Client: Which surface of the target does this nanobody cover?

Consultant: A helical patch rich in phenylalanine, a neighbouring strand and nearby loops, on a polymerase beta nucleotidyltransferase domain-containing protein from the Bacteroidota/Chlorobiota group. All structures and binding effects here are computed predictions, not laboratory measurements.

Client: My target sequence is: MEQIIQKAAQFFRDKPVKRAYLFGSAARGERTAESDVDILVDLDYENGADFFAFIDMQEALTELLQTKVDLVSSNGLSSFIKPQIDQEKQLIYEKI

My starting nanobody is: QVQLVESGGGMVQPGGSLRLSCAASGFTVEFYFMSWVRRAPGKGPEWVSTILVYSGTTNYADSVKGRFTISRDNAKNTLYLQMNSLKPEDTALYYCAANGASATELHWGQGTQVTVSS

Structure prediction before any mutation:
Amino acid sequence: MEQIIQKAAQFFRDKPVKRAYLFGSAARGERTAESDVDILVDLDYENGADFFAFIDMQEALTELLQTKVDLVSSNGLSSFIKPQIDQEKQLIYEKI
Amino acid sequence: QVQLVESGGGMVQPGGSLRLSCAASGFTVEFYFMSWVRRAPGKGPEWVSTILVYSGTTNYADSVKGRFTISRDNAKNTLYLQMNSLKPEDTALYYCAANGASATELHWGQGTQVTVSS
């Protein structure tokens, strides 16, 4: 888990991402070998975030972490789901 | 079933205008990131514009900024691209794309052809 967090944080340093969070089973300490790693991102639309950047990051993270990654955009969350994610999410990267 | 159907393409002279439509079914456009992507002859896909989930904030590639306007009509479940001051380099097959909050949920239309020539 810590190795995954360190690799992901380094990955985001050159990406159009303002913040990244771990959420879901990994954030709750309930991850299994078959669980996805759920990563929430605040995309930086003013500094290069676009359709391809988002899709490409998903694929690159899956290869980098050698596990299934579900990359989720924060401003795509429904108001029904957002409170649950906000309660459990753990910051893993913030752009300086 | 999710479907995206583009329409409104055609031939137009330089400086002309076209309005593309993308009719969506099987999901609600307001709750998805809706994008236009184009593929010119002999080139790879190029992102054109996106309208964000809920807020409707719009973003554009530099090559189209100020000339193209993305919009959506939530009542008709339809995405639009208003293209003004068209140039020959805008000639391409224009696709509508939708992705959910998750990067793994991605849908494409079949495209509509835009040809800008004298």

Numbering is sequential along each chain, not by an antibody scheme. Does N59F improve recognition of the target?

Consultant: No, predicted recognition worsens. N59, in CDR2, only grazes target Y45. The phenylalanine variant cannot be placed confidently, so contacts offer no explanation.

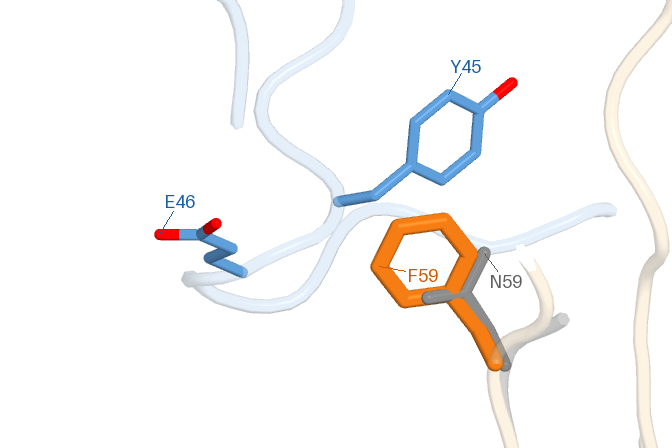
N59F near target Y45 and E46, with the old side chain gray, the new one orange and target residues blue. Each close-up shows one of several predicted models, with close polar atoms joined by dashes; the discussion ignores those that don't recur across predictions.

Client: How does L52G alter recognition?

Consultant: It is predicted to worsen greatly. L52, in CDR2, rests against target Y45, and the variant has no reliable pose. Removing the side chain probably costs a hydrophobic support for that ring.

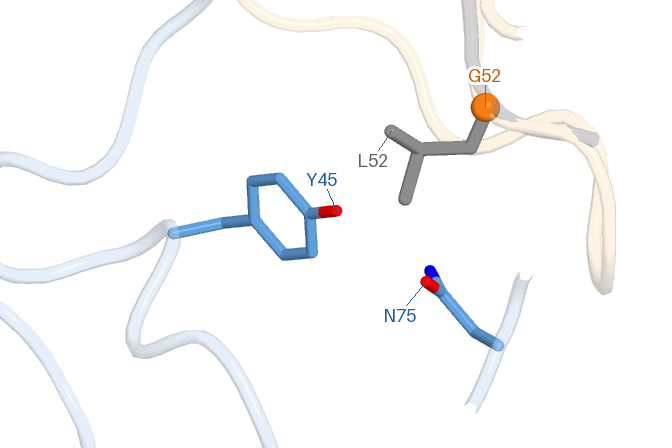
L52G, laid onto the earlier design's pose, near target Y45 and N75.

Client: Does T104S damage the interface?

Consultant: No, predicted binding holds. In CDR3, threonine packs against target Q58, whereas serine hydrogen-bonds to it. The trade appears even, so T104 stays.

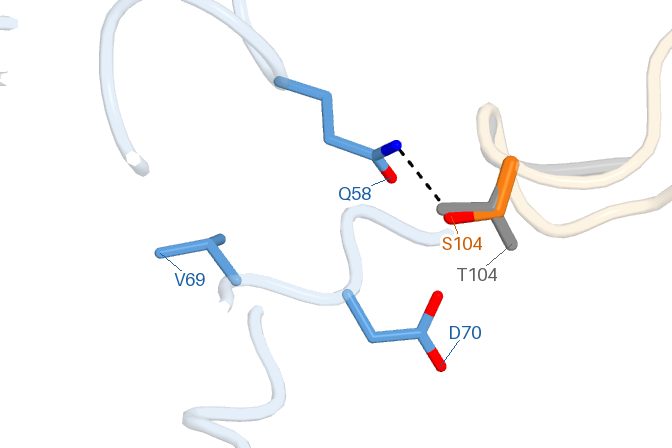
T104S beside target Q58, V69 and D70.

Client: Say we introduce Y54E. Gain, loss or no real change?

Consultant: No real change in modelled binding. Y54, in CDR2, lies against target S78, while glutamate only brushes target L77, S78 and S79. The ring seems dispensable, though Y54 stays.

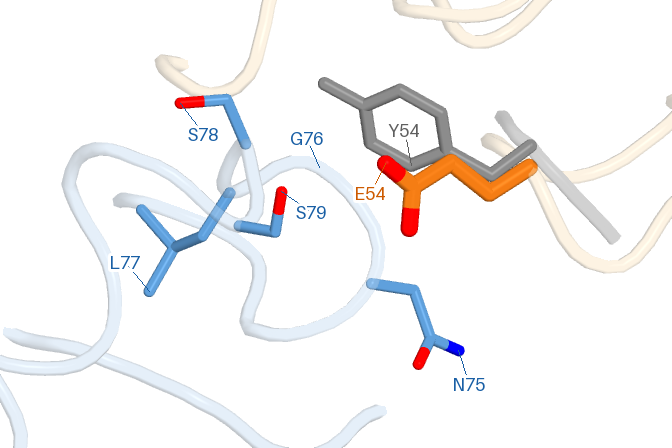
Y54E beside target N75 through S79.

Client: Does Y54G leave the target bound more firmly?

Consultant: No, less firmly, by prediction. Tyrosine's contact with target S78 gives way to an uncertain pose. Since glutamate is tolerated, glycine's flexibility may be the problem, loosening CDR2.

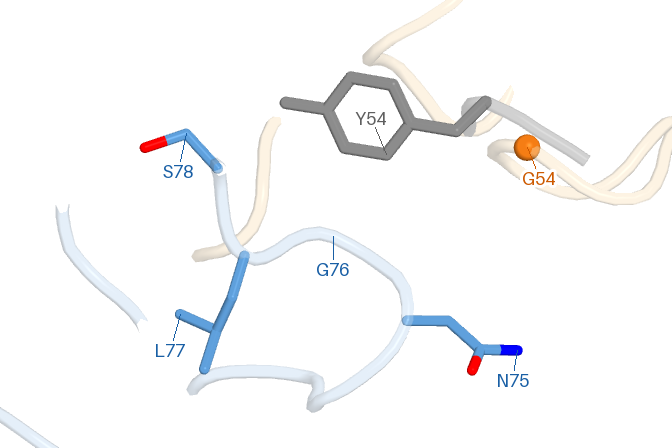
Y54G beside target N75 through S78.

Client: Does S35V improve recognition?

Consultant: No, computed recognition worsens. S35, in CDR1, lightly touches target F51, and the variant cannot be positioned with confidence. Branched valine may crowd the site.

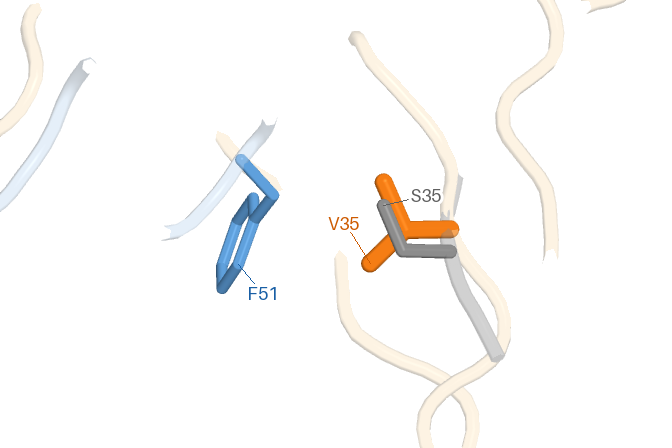
S35V near target F51.

Client: How does V53Q alter recognition?

Consultant: Predicted recognition improves, making this variant the current lead. In CDR2, valine contacts target G76, while the longer, polar glutamine also reaches target N75. Binder F33 shifts too, from target S73, N75 and G76 to Y45, D50 and F51, so the benefit may be partly indirect.

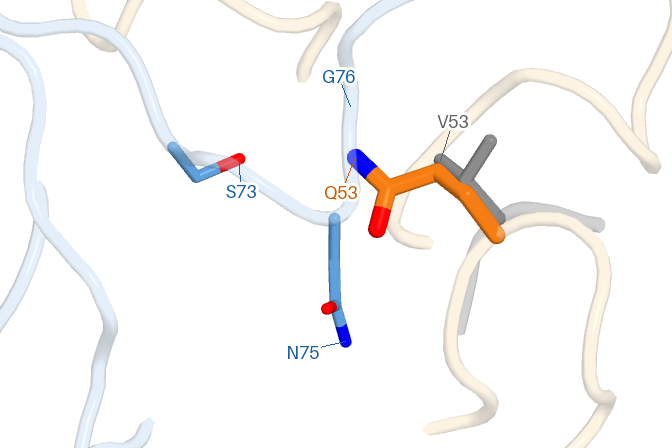
V53Q beside target S73, N75 and G76.

Client: Does adding N99V harm the interface?

Consultant: No, predicted binding benefits greatly, and the mutation joins the current lead. Both side chains at this CDR3 position sit against target F51 and F54. Valine presumably suits those rings better than a polar amide, which is costly to remove from water.

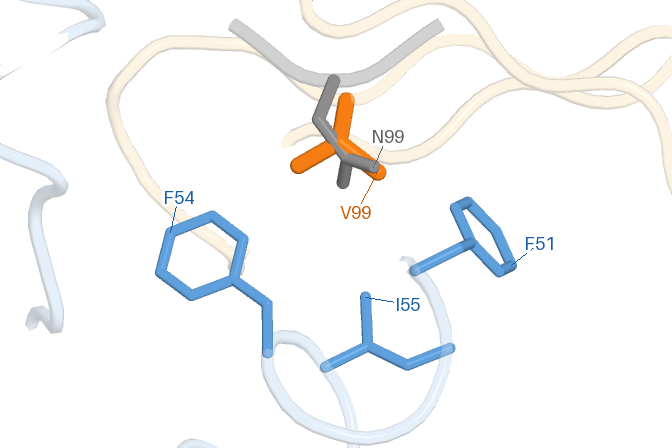
N99V beside target F51, F54 and I55.

Client: Say we add F33Q. Gain, loss or no real change?

Consultant: A predicted gain, so the current lead becomes F33Q/V53Q/N99V. In CDR1, phenylalanine packs against target Y45 and D50, whereas glutamine hydrogen-bonds to Y45. An amide may better match this polar rim of the aromatic patch.

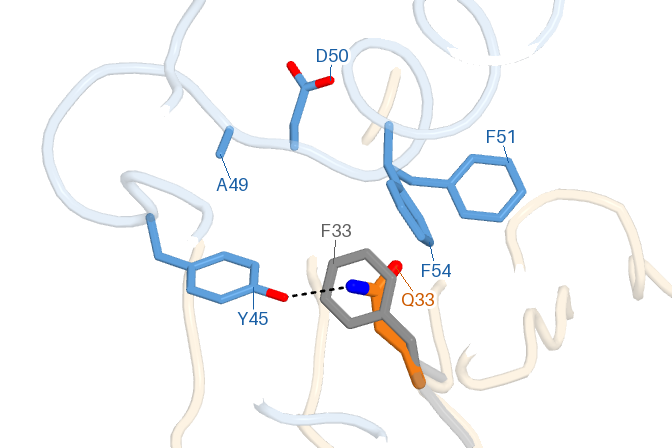
F33Q near target Y45, D50 and F51.

Client: Does Q33E hold the target more firmly than the current lead does?

Consultant: No, less firmly in the model. Both residues hydrogen-bond to target Y45, so that contact does not explain it. Glutamate's negative charge may be unwelcome near target D50, or costly to bury.

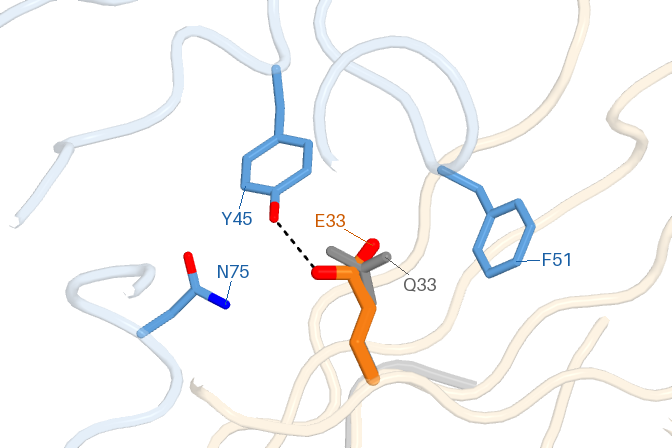
Q33E near target Y45, F51 and N75.

Client: Does Q53T improve recognition?

Consultant: No, predicted recognition worsens sharply. In the current lead, Q53 hydrogen-bonds to target N75 and lies against G76. Threonine bonds to N75 through side-chain and backbone atoms but lacks the G76 packing. Hydrogen bonding apparently cannot replace glutamine's reach and fit.

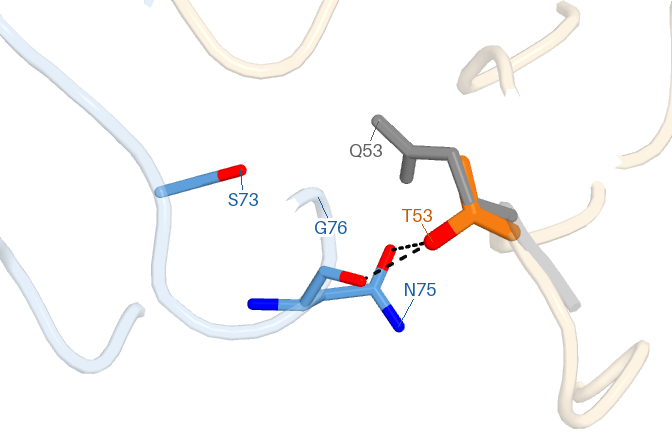
Q53T beside target S73, N75 and G76.

Client: How does S35G alter recognition?

Consultant: Modelled recognition worsens. S35 now rests against target F51, which glycine scarcely reaches. Binder L106 and W108 also lose that ring, although Q33 gains contact with it and A101 adds a backbone hydrogen bond to target S73. With valine also worse, serine seems the size that fits.

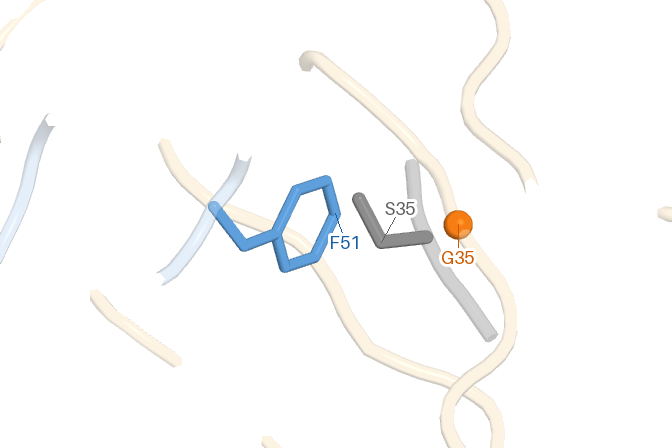
S35G near target F51.

Client: Does Y54P damage the interface?

Consultant: Yes, binding is expected to suffer. Y54 now only skims target N75 through S78, and proline skims just N75. Binder Q33 loses its hydrogen bond to target Y45, and Q53 trades its side-chain bond to target N75 for a backbone one. Proline, like glycine, may disturb CDR2's shape.

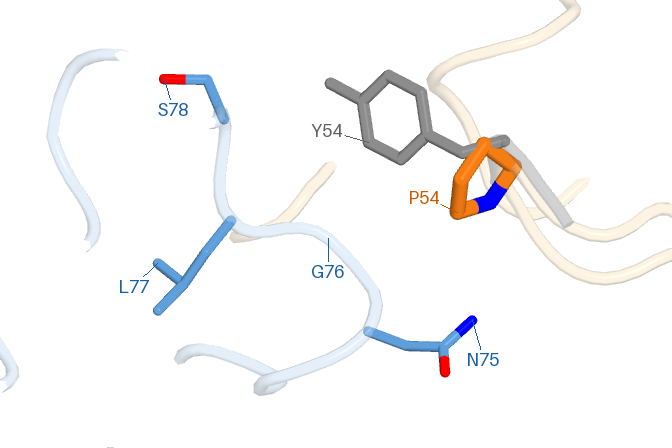
Y54P beside target N75 through S78.

Client: Say we put T104S into the current lead. Gain, loss or no real change?

Consultant: No real change is predicted. Packing against target Q58 again becomes a hydrogen bond, suggesting threonine's methyl group is not essential. T104 stays.

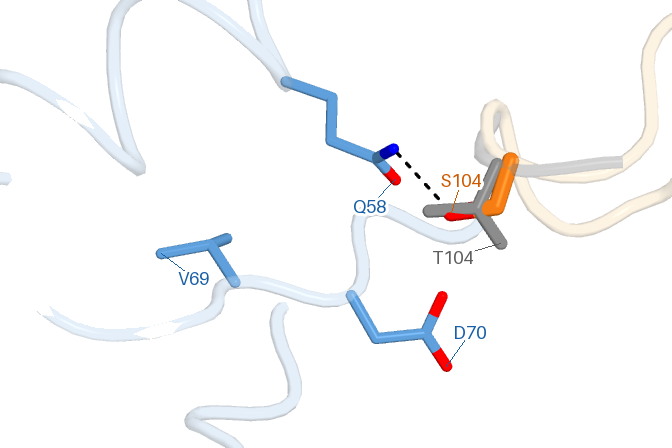
T104S beside target Q58, V69 and D70.

Client: Does Q53A leave the target bound more firmly?

Consultant: No, far less firmly, by prediction. Alanine loses the hydrogen bond to target N75 and hardly reaches either N75 or G76. Binder Y54 settles against target S78, but that apparently cannot make up for the shortened side chain.

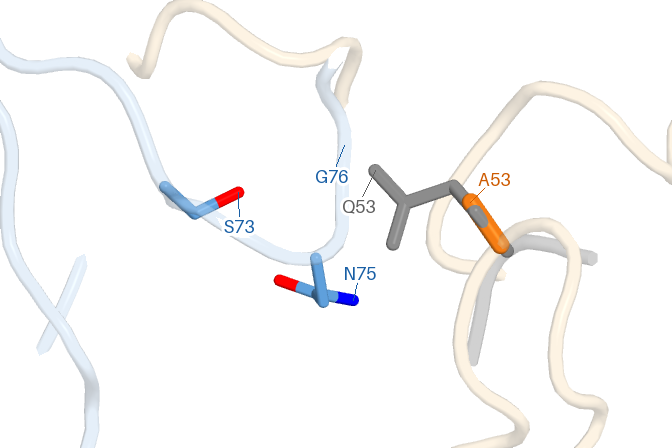
Q53A beside target S73, N75 and G76.

Client: Does L52F improve recognition?

Consultant: No, computed recognition is far worse. Phenylalanine keeps leucine's contact with target Y45, but the hydrogen bonds from binder Q33 to target Y45 and binder Q53 to target N75 disappear, while binder Y54 gains contact with target S78. The ring probably displaces its neighbours, whereas glycine offers too little bulk.

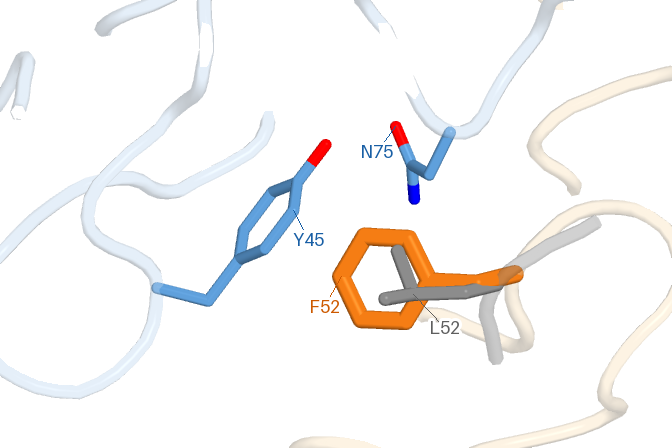
L52F near target Y45 and N75.

Client: How does A101D alter recognition?

Consultant: Predicted recognition worsens greatly. A101, in CDR3, forms a backbone-to-backbone hydrogen bond with target S73 and nestles against G76. Aspartate only grazes target L71, V72, S73, G76 and I81, and binder L106 loses target I55. A larger, charged side chain probably keeps the backbones from pairing.

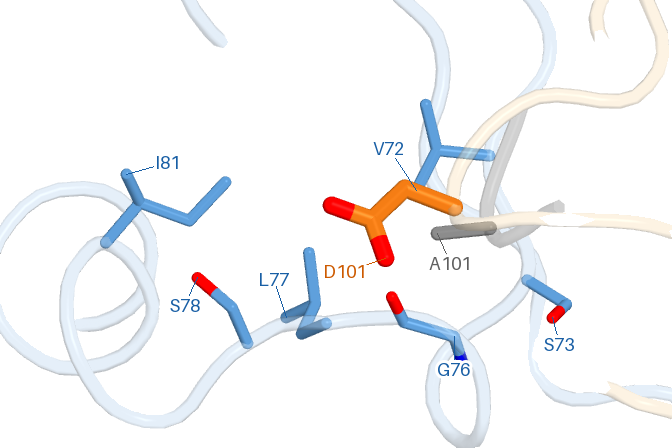
A101D near target V72, S73, G76 and I81.

Client: Does A97I harm the interface?

Consultant: Yes, modelled binding suffers. Both residues at this CDR3 position contact target F51, but with isoleucine, binder S35 loses that ring and Q33 loses its hydrogen bond to target Y45. Extra hydrophobic bulk seems to upset a close fit.

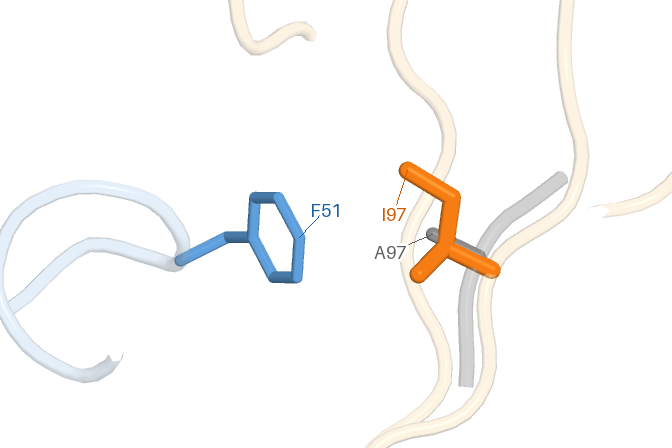
A97I near target F51.

Client: Say we introduce T104R. Gain, loss or no real change?

Consultant: No real change in predicted binding, so T104 stays. Arginine exchanges contact with target Q58 for a salt bridge with target D36 and packing against D70. The cost of ordering and desolvating a long, charged side chain may cancel the benefit.

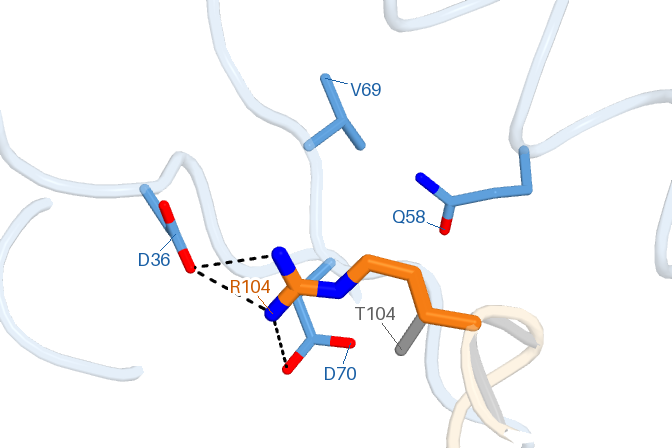
T104R near target D36, Q58, V69 and D70.

Client: Which design ranks best overall?

Consultant: F33Q/V53Q/N99V, which is predicted to bind far better than the start and has a confidently modelled interface. Its sequence is: QVQLVESGGGMVQPGGSLRLSCAASGFTVEFYQMSWVRRAPGKGPEWVSTILQYSGTTNYADSVKGRFTISRDNAKNTLYLQMNSLKPEDTALYYCAAVGASATELHWGQGTQVTVSS

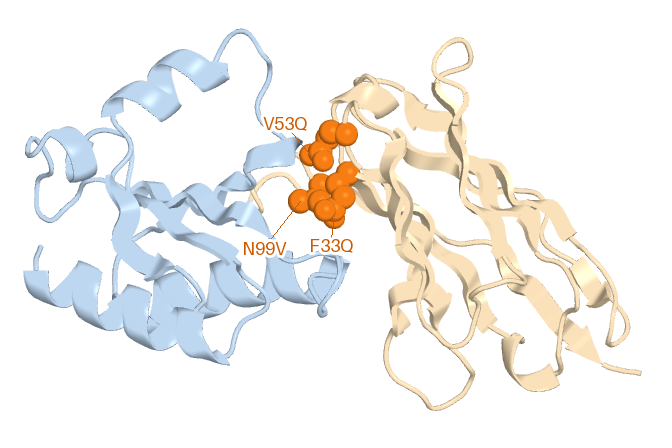
The final complex, with the target pale blue, the binder pale orange and side chains that differ from the start as orange spheres.

Client: What does this target want from a binder?

Consultant: The predictions favor a snug, mostly nonpolar cover over target F51, F52, F54 and I55. Binder V99, A97, A103, L106 and S35 supply it, with framework V37, P45, W47 and W108. Valine is much preferred to asparagine at 99, while small residues suit 35 and 97.

Along the target strand, they favor backbone pairing, from binder A101 to target S73 and from binder A103 to target L71, with binder S102 hydrogen-bonding to target D70. At the rim, they favor glutamines at binder 33 and 53, bonding to target Y45 and N75 respectively, and leucine at binder 52 against target Y45.

Binder 104 tolerates serine or arginine, and 54 tolerates glutamate, without predicted gain. The predictions argue against negative charge at binder 33 or 101, extra bulk at 35, 52, 59 or 97, short side chains at 53, glycine at 35, 52 or 54, and proline at 54.